Substitutions in a minibinder against bacterial signal peptidase I

The surface covered by the binder was a patch of β-strands and neighbouring loops on bacterial signal peptidase I, the enzyme that cuts signal peptides from exported proteins. It was rich in tryptophan, leucine, valine and proline, with a few charged residues among them.

Target sequence: MSRRPSIRLIGSRLRRLQARKTIGAAVIGLTLIGFAGTVKPRPWLVWNASASAPVGLYGLGFAAPARGDLVLVRPPESLAELAAERGYLPRNVPLVKRLAALPGDEVCTFNDAVIIDGQIVARRLAKDTRGRPLPRWNGCRTLADNEIFLLGSDDIRSFDSRYFGPVPRANVIGRLVPLWTE

The 91-residue starting binder: DEAEEVEKLIQDILDKMAKEGGVLRPLKKKDDDDDDDDEDGVKVYQFISKEAAKIALKELKEILEYISKKPSVKSSKSDIKLLEDLLEEMD

Folding the sequences together gives this model.
Amino acid sequence: MSRRPSIRLIGSRLRRLQARKTIGAAVIGLTLIGFAGTVKPRPWLVWNASASAPVGLYGLGFAAPARGDLVLVRPPESLAELAAERGYLPRNVPLVKRLAALPGDEVCTFNDAVIIDGQIVARRLAKDTRGRPLPRWNGCRTLADNEIFLLGSDDIRSFDSRYFGPVPRANVIGRLVPLWTE
Amino acid sequence: DEAEEVEKLIQDILDKMAKEGGVLRPLKKKDDDDDDDDEDGVKVYQFISKEAAKIALKELKEILEYISKKPSVKSSKSDIKLLEDLLEEMD
Repeated sequence: MSRRPSIRLIGSRLRRLQARKTIGAAVIGLTLIGFAGTVKPRPWLVWNASASAPVGLYGLGFAAPARGDLVLVRPPESLAELAAERGYLPRNVPLVKRLAALPGDEVCTFNDAVIIDGQIVARRLAKDTRGRPLPRWNGCRTLADNEIFLLGSDDIRSFDSRYFGPVPRANVIGRLVPLWTE
Repeated sequence: DEAEEVEKLIQDILDKMAKEGGVLRPLKKKDDDDDDDDEDGVKVYQFISKEAAKIALKELKEILEYISKKPSVKSSKSDIKLLEDLLEEMD
């Protein structure tokens, strides 16, 4: 006669399948609750595959970001237009950058170097890979209360404040909180 | 390897939450060009409510704690604590 799997046999596979069933139940439960609770604007999830941060899943935190934190940011419109025009960055999608300097900090350039607190933190190219001039700013400035300085990665081609200077603090959407990273 | 499987699992969960559950809303680009750079860079989602986010992040925390016990996963207990802090900020 046909054999039915015992409850024990099904249970012995439980550990491997438990994550899948838990995930399925969570999705179903979230669907029902989300339907009932749609009343106001909400926190965000961000999947990062860019070079600015470890690949993975992040949430947004509401605490003010500190120096060194990852932030989700909207680029200023003029820089977003240039980046999209040249294919550097996606259009209309917020970016992941690291907060390298805060209001009151001094940022300087000397030749191709970007200097914060007397240390070289980034370097710049004069032209992109197609020979087009990259934006360039020169000198020293102390960041105003509404300004921050963003760096994406160590890659000299990372399109960030090394090329376009300080960014309005208001362009920061929030601090990234790692939930799972590689 | 295991990290790649975890990436796929997490992205599958996000897709289900956005498409089947209706609890996440992807932030679409204005141009809506699917072959754009954002497929390889950054994908941004917003929960439809604070209540949905609180419950979803709680369940996601449990899944991430289970996953974080695997040798190839870099997620740490400090990362889970940051998620707990985020949940408290929403209260």

All structures and effects on binding here came from prediction, and none was measured. Each candidate was built on the best design so far, called the incumbent, and compared with it. Substitutions always refer to the binder.

Note on L64N, in helix 2: predicted binding went down. Neither the starting design nor this candidate could be placed reliably on the target, so there were no contacts to explain the difference. Asparagine is more polar than leucine and less inclined to form a helix, and either property might have mattered. The starting design remained the incumbent.

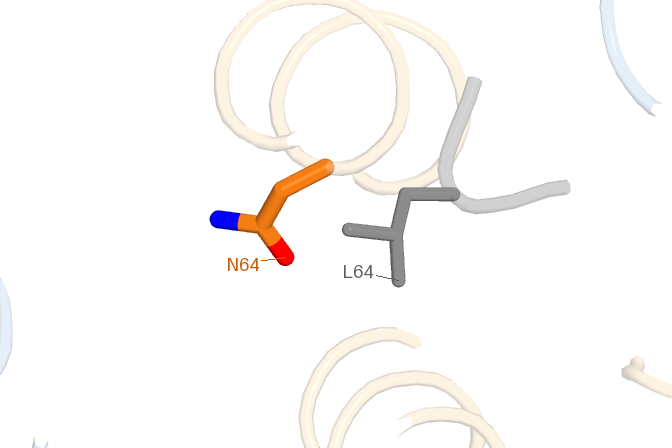
L64N, with no target residue near enough to draw; close-ups show the old side chain in gray, the new one in orange and target residues in blue. Throughout, dashed lines are the polar contacts of just the one model drawn; some don't hold up in repeat predictions, and the text doesn't count them.

The read on G41L, in strand 2, was a probable gain in predicted affinity. The binder now had a credible position on the target, in which L41 made backbone hydrogen bonds with target A49 and S50 and rested against S50. Glycine can offer those same backbone groups, but it is very flexible and has no side chain to bury. Leucine may have helped both by steadying the strand and by adding contact surface. G41L was carried forward.

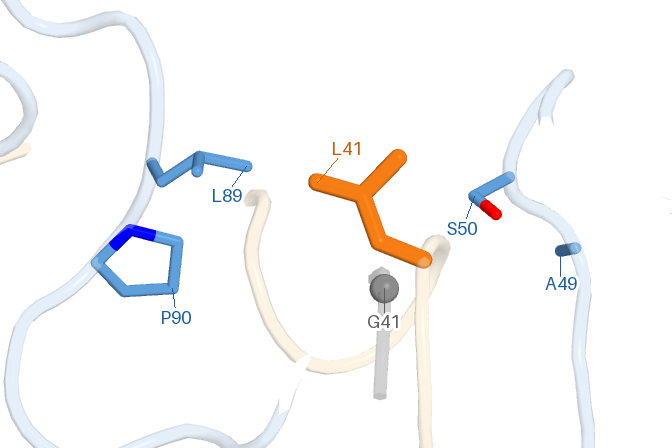
G41L with target A49, S50, L89 and P90.

The K43D substitution, further along strand 2, severely compromised predicted affinity. Binder K43 had been hydrogen-bonded to target W47 through the backbone, whereas the aspartate candidate could not be docked with any certainty. A side chain can matter even when the contact belongs to the main chain. Aspartate is a poor strand former and may have unsettled the pairing, and it also reversed the charge in an already acidic binder. K43 stayed.

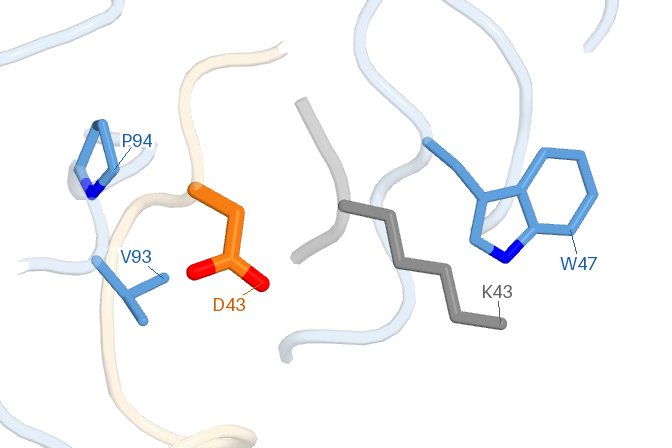
K43D with target W47, V93 and P94.

For P26Y, in strand 1, predicted binding went up sharply. The proline had made no consistent contact with the target, while the tyrosine lay against the target loop of N92, V93 and P94. The binder also settled differently. Its L14 reached target L57, its V44 reached target P43 and its K50 reached target W44. In exchange, binder I10 left target W47 and L57, and binder L27 left target P94.

An aromatic ring is a good partner for proline and valine, and removing a proline gives a strand back a backbone NH group. Both effects may have contributed, along with the rearranged interface. The G41L/P26Y design became the incumbent.

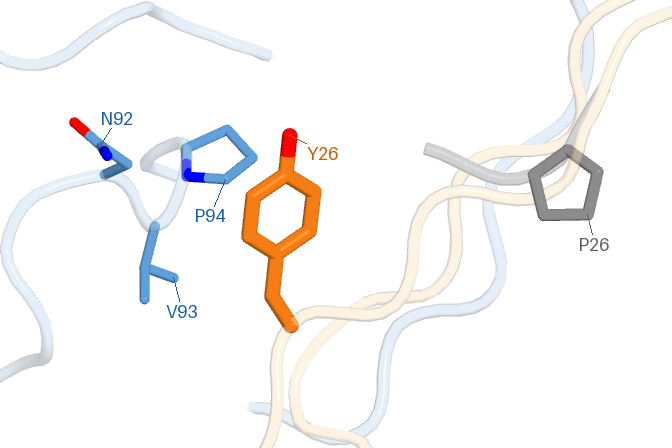
P26Y with target N92, V93 and P94.

A18L, in helix 1, read as a large loss in predicted affinity. Neither alanine nor leucine had a lasting contact with the target, yet the binder moved. New contacts formed from binder L27, D40 and V42 to target P90, S50 and V96, respectively, while binder Y26 lost target N92 and binder L64 lost target L179. The larger side chain may have disturbed the binder's own packing and so affected the interface indirectly. A18 was kept.

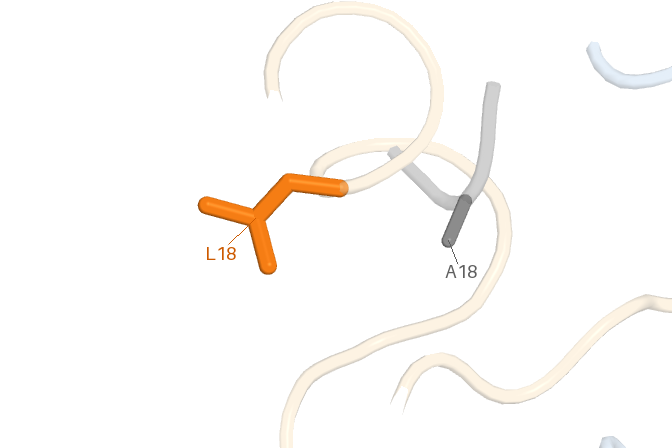
A18L, with no target residue near enough to draw.

The E39P substitution, in the loop before strand 2, greatly weakened modelled binding. Binder E39 had not engaged the target consistently, but with proline there the complex had no dependable arrangement. No lost side-chain contact could account for this. Proline restricts the backbone, and it may have kept the loop from delivering the nearby L41 to the target. The candidate was dropped.

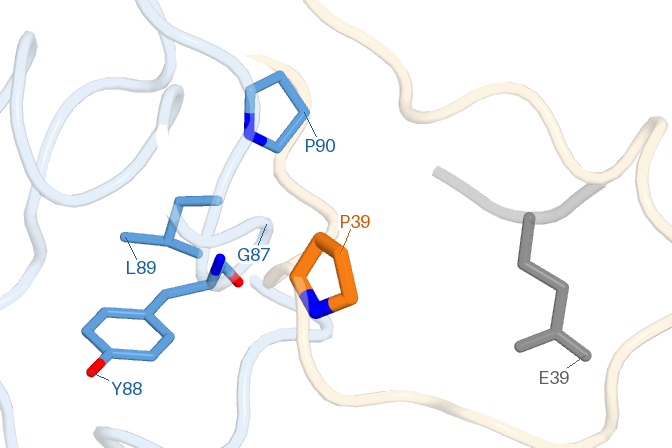
E39P with target G87, Y88, L89 and P90.

Note on Q11R, in helix 1: expected binding fell. Glutamine had lain against target W47, and arginine did the same, while binder L64 lost touch with target L179. Arginine often stacks well on tryptophan, but here the longer, charged side chain brought no predicted benefit. The contacts gave little explanation for the decline, and Q11 was retained.

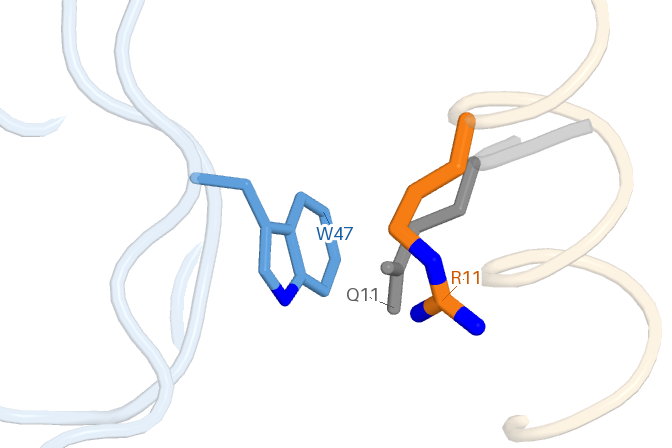
Q11R with target W47.

The read on L82R, in helix 3, was probably no real difference in predicted affinity. Arginine preserved the leucine's contacts with target V177 and P178 and added a hydrogen bond to the P178 backbone. Binder D79 also came to rest against target L179. Against that, binder L64 lost target L179, binder S76 lost target W180, and the backbone bond between binder K77 and target T181 disappeared. Arginine's aliphatic stem apparently stood in for leucine, and the gains and losses may have cancelled. The incumbent kept L82.

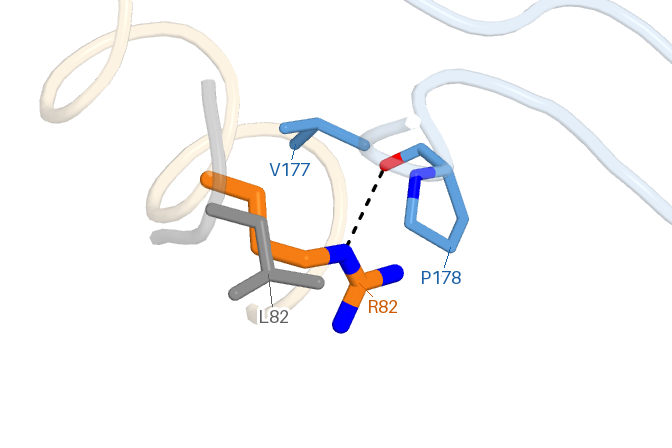
L82R with target V177 and P178.

The Q46E substitution, in strand 2, heavily compromised predicted affinity. Glutamate still touched target R42 and P43, as glutamine had, and also reached target P41, but it formed no salt bridge with the arginine. The binder shifted, with its I10 gaining target W47 and its L27 gaining target P90 and V93. Meanwhile, binder Y26 came away from target N92 and V93, and binder E7 from target W180. The two side chains are nearly the same shape, so the likely problem was a negative charge placed at the interface without a partner. Q46 stayed.

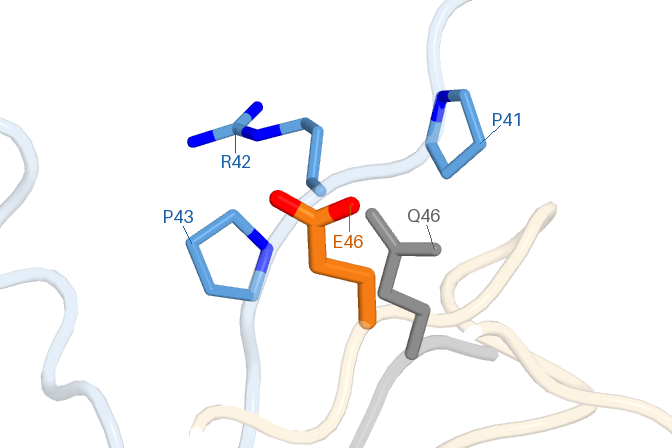
Q46E with target P41, R42 and P43.

For A53Q, in helix 2, predicted binding dropped steeply. The alanine had sat against target W44, and with glutamine the binder no longer found a convincing placement. A methyl group lets a helix lie close to a tryptophan ring, and there was probably no room for a longer, polar side chain. The incumbent was unchanged.

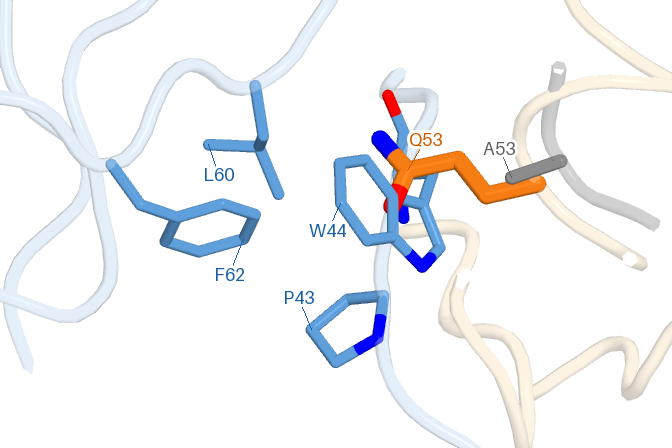
A53Q with target P43, W44, L60 and F62.

E7K, in helix 1, read as a major loss in predicted affinity. The glutamate had touched target W47 and W180 while lying near the like-charged target E182. Lysine kept both tryptophan contacts and formed a salt bridge with E182, which in isolation looked favorable. However, binder E4 now sat close to E182, and the salt bridge from binder E89 to target R175 was gone. Binder Y26 also lost target N92, and binder L64 lost target L179, although binder V42 and V44 picked up target V96 and V46. Relieving the local repulsion seemingly did not pay for the changes elsewhere, so E7 was kept.

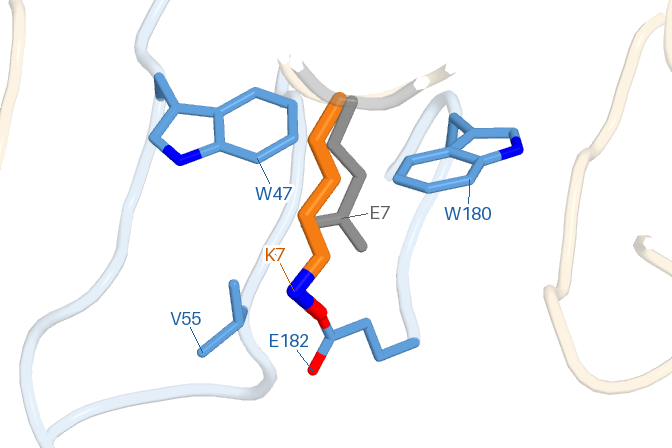
E7K with target W47, V55, W180 and E182.

The Q11I substitution, back in helix 1, cut predicted affinity sharply. Isoleucine still met target W47, but the binder repositioned and its Y26 lost contact with target N92, V93 and P94. Binder V44 instead touched target P94 and V46, and binder V42 touched target V96. Arginine and isoleucine had both reached W47 and both fared worse than glutamine, which suggested that a neutral, unbranched polar side chain best preserved the overall fit. Q11 again stayed.

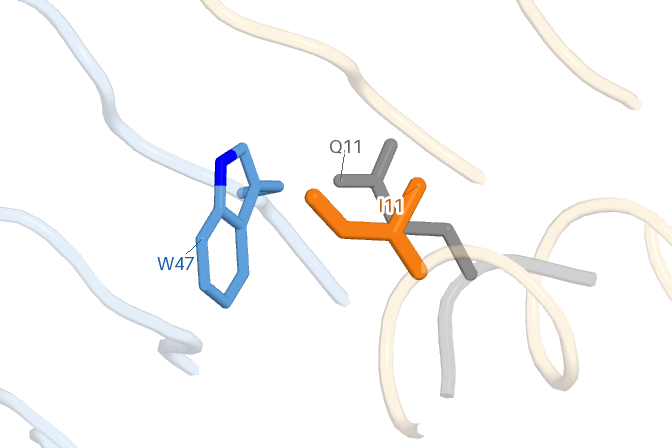
Q11I with target W47.

Note on E62D, in helix 2: predicted binding stayed about where it was. Neither residue made a persistent contact with the target, and no contacts changed elsewhere. Shortening the side chain while keeping its charge appeared to matter little at a position outside the interface. The substitution was not carried forward.

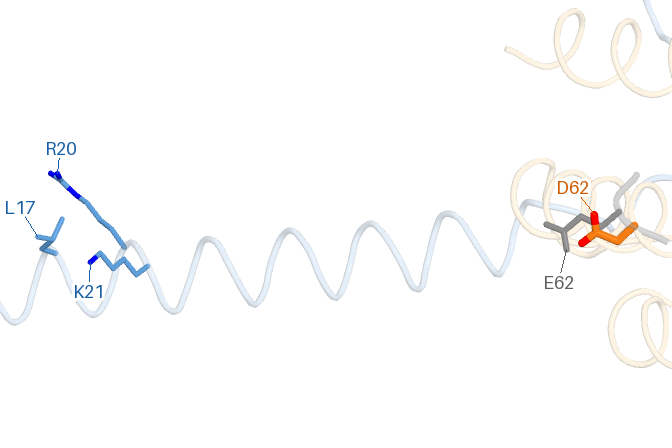
E62D with target L17, R20 and K21.

The read on D79W, in the loop before helix 3, was a large loss in expected affinity. Binder D79 had made a backbone hydrogen bond with target L179, and the tryptophan candidate had no trustworthy binding position. Aspartate often shapes turns and caps helices, so a bulky ring may have distorted the loop that presented this bond, however hydrophobic the nearby target surface was. D79 was retained.

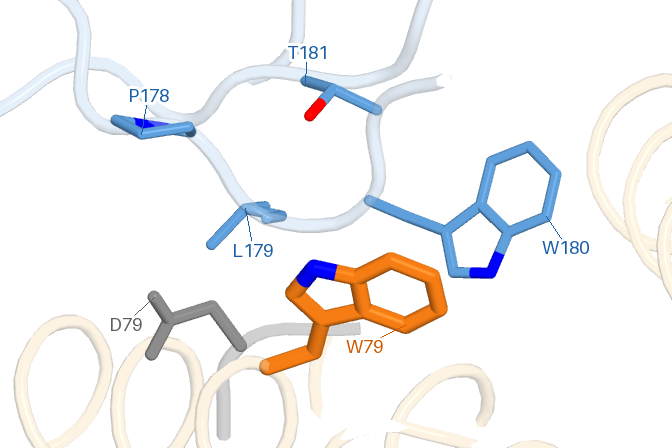
D79W with target P178, L179, W180 and T181.

The Y45Q substitution, in strand 2, badly compromised predicted affinity. Binder Y45 had formed backbone hydrogen bonds with target W44 and L45 and had also nestled against L45. With glutamine, the placement of the whole binder became uncertain. Tyrosine favors strands and offers a broad face to a leucine, so the substitution probably weakened both the pairing and the hydrophobic contact. Y45 stayed.

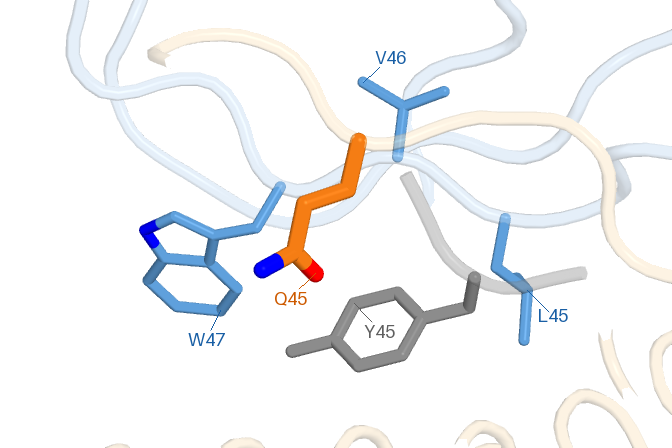
Y45Q with target L45, V46 and W47.

The best design overall was G41L/P26Y. It had a confidently modelled interface and was predicted to bind far better than the starting design.

Final sequence: DEAEEVEKLIQDILDKMAKEGGVLRYLKKKDDDDDDDDEDLVKVYQFISKEAAKIALKELKEILEYISKKPSVKSSKSDIKLLEDLLEEMD

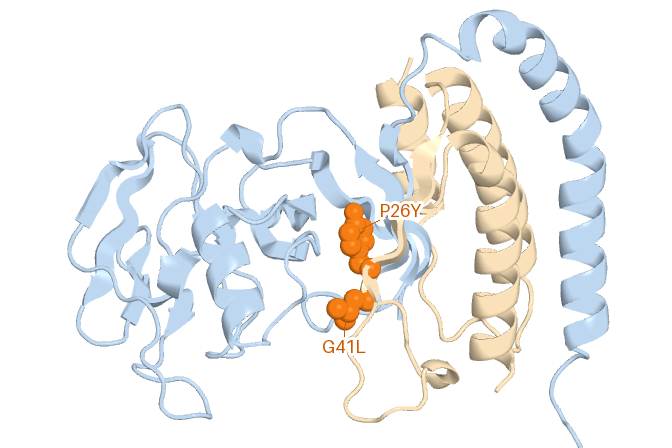
The final complex, with the target in pale blue, the binder in pale orange and the substituted side chains, Y26 and L41, as orange spheres.

The predictions favored a binder that paired a strand with the target backbone, using binder L41, K43, Y45 and F47 against target R42, W44, L45, W47, A49 and S50. Along that strand they preferred leucine to glycine at 41, lysine to aspartate at 43, an aromatic ring at 45 and a neutral glutamine at 46. Beside it, they favored tyrosine at binder position 26 to cover the target loop from N92 to P94.

Around this core, the favored design put a small alanine at 53 against target W44, and E7 and Q11 against target W47. Binder V6, I10 and L64 gave hydrophobic cover to target W180, though of these only L64 was varied, and before the binder had a reliable placement. Binder K77 and D79 bonded through the backbone to target T181 and L179, while position 82 accepted either leucine or arginine over target V177 and P178. The predictions argued against extra bulk at binder positions 18, 53 and 79, proline at 39, and new acidic residues at 43 and 46. They also argued against gaining a local salt bridge or hydrophobic contact at the expense of the wider fit.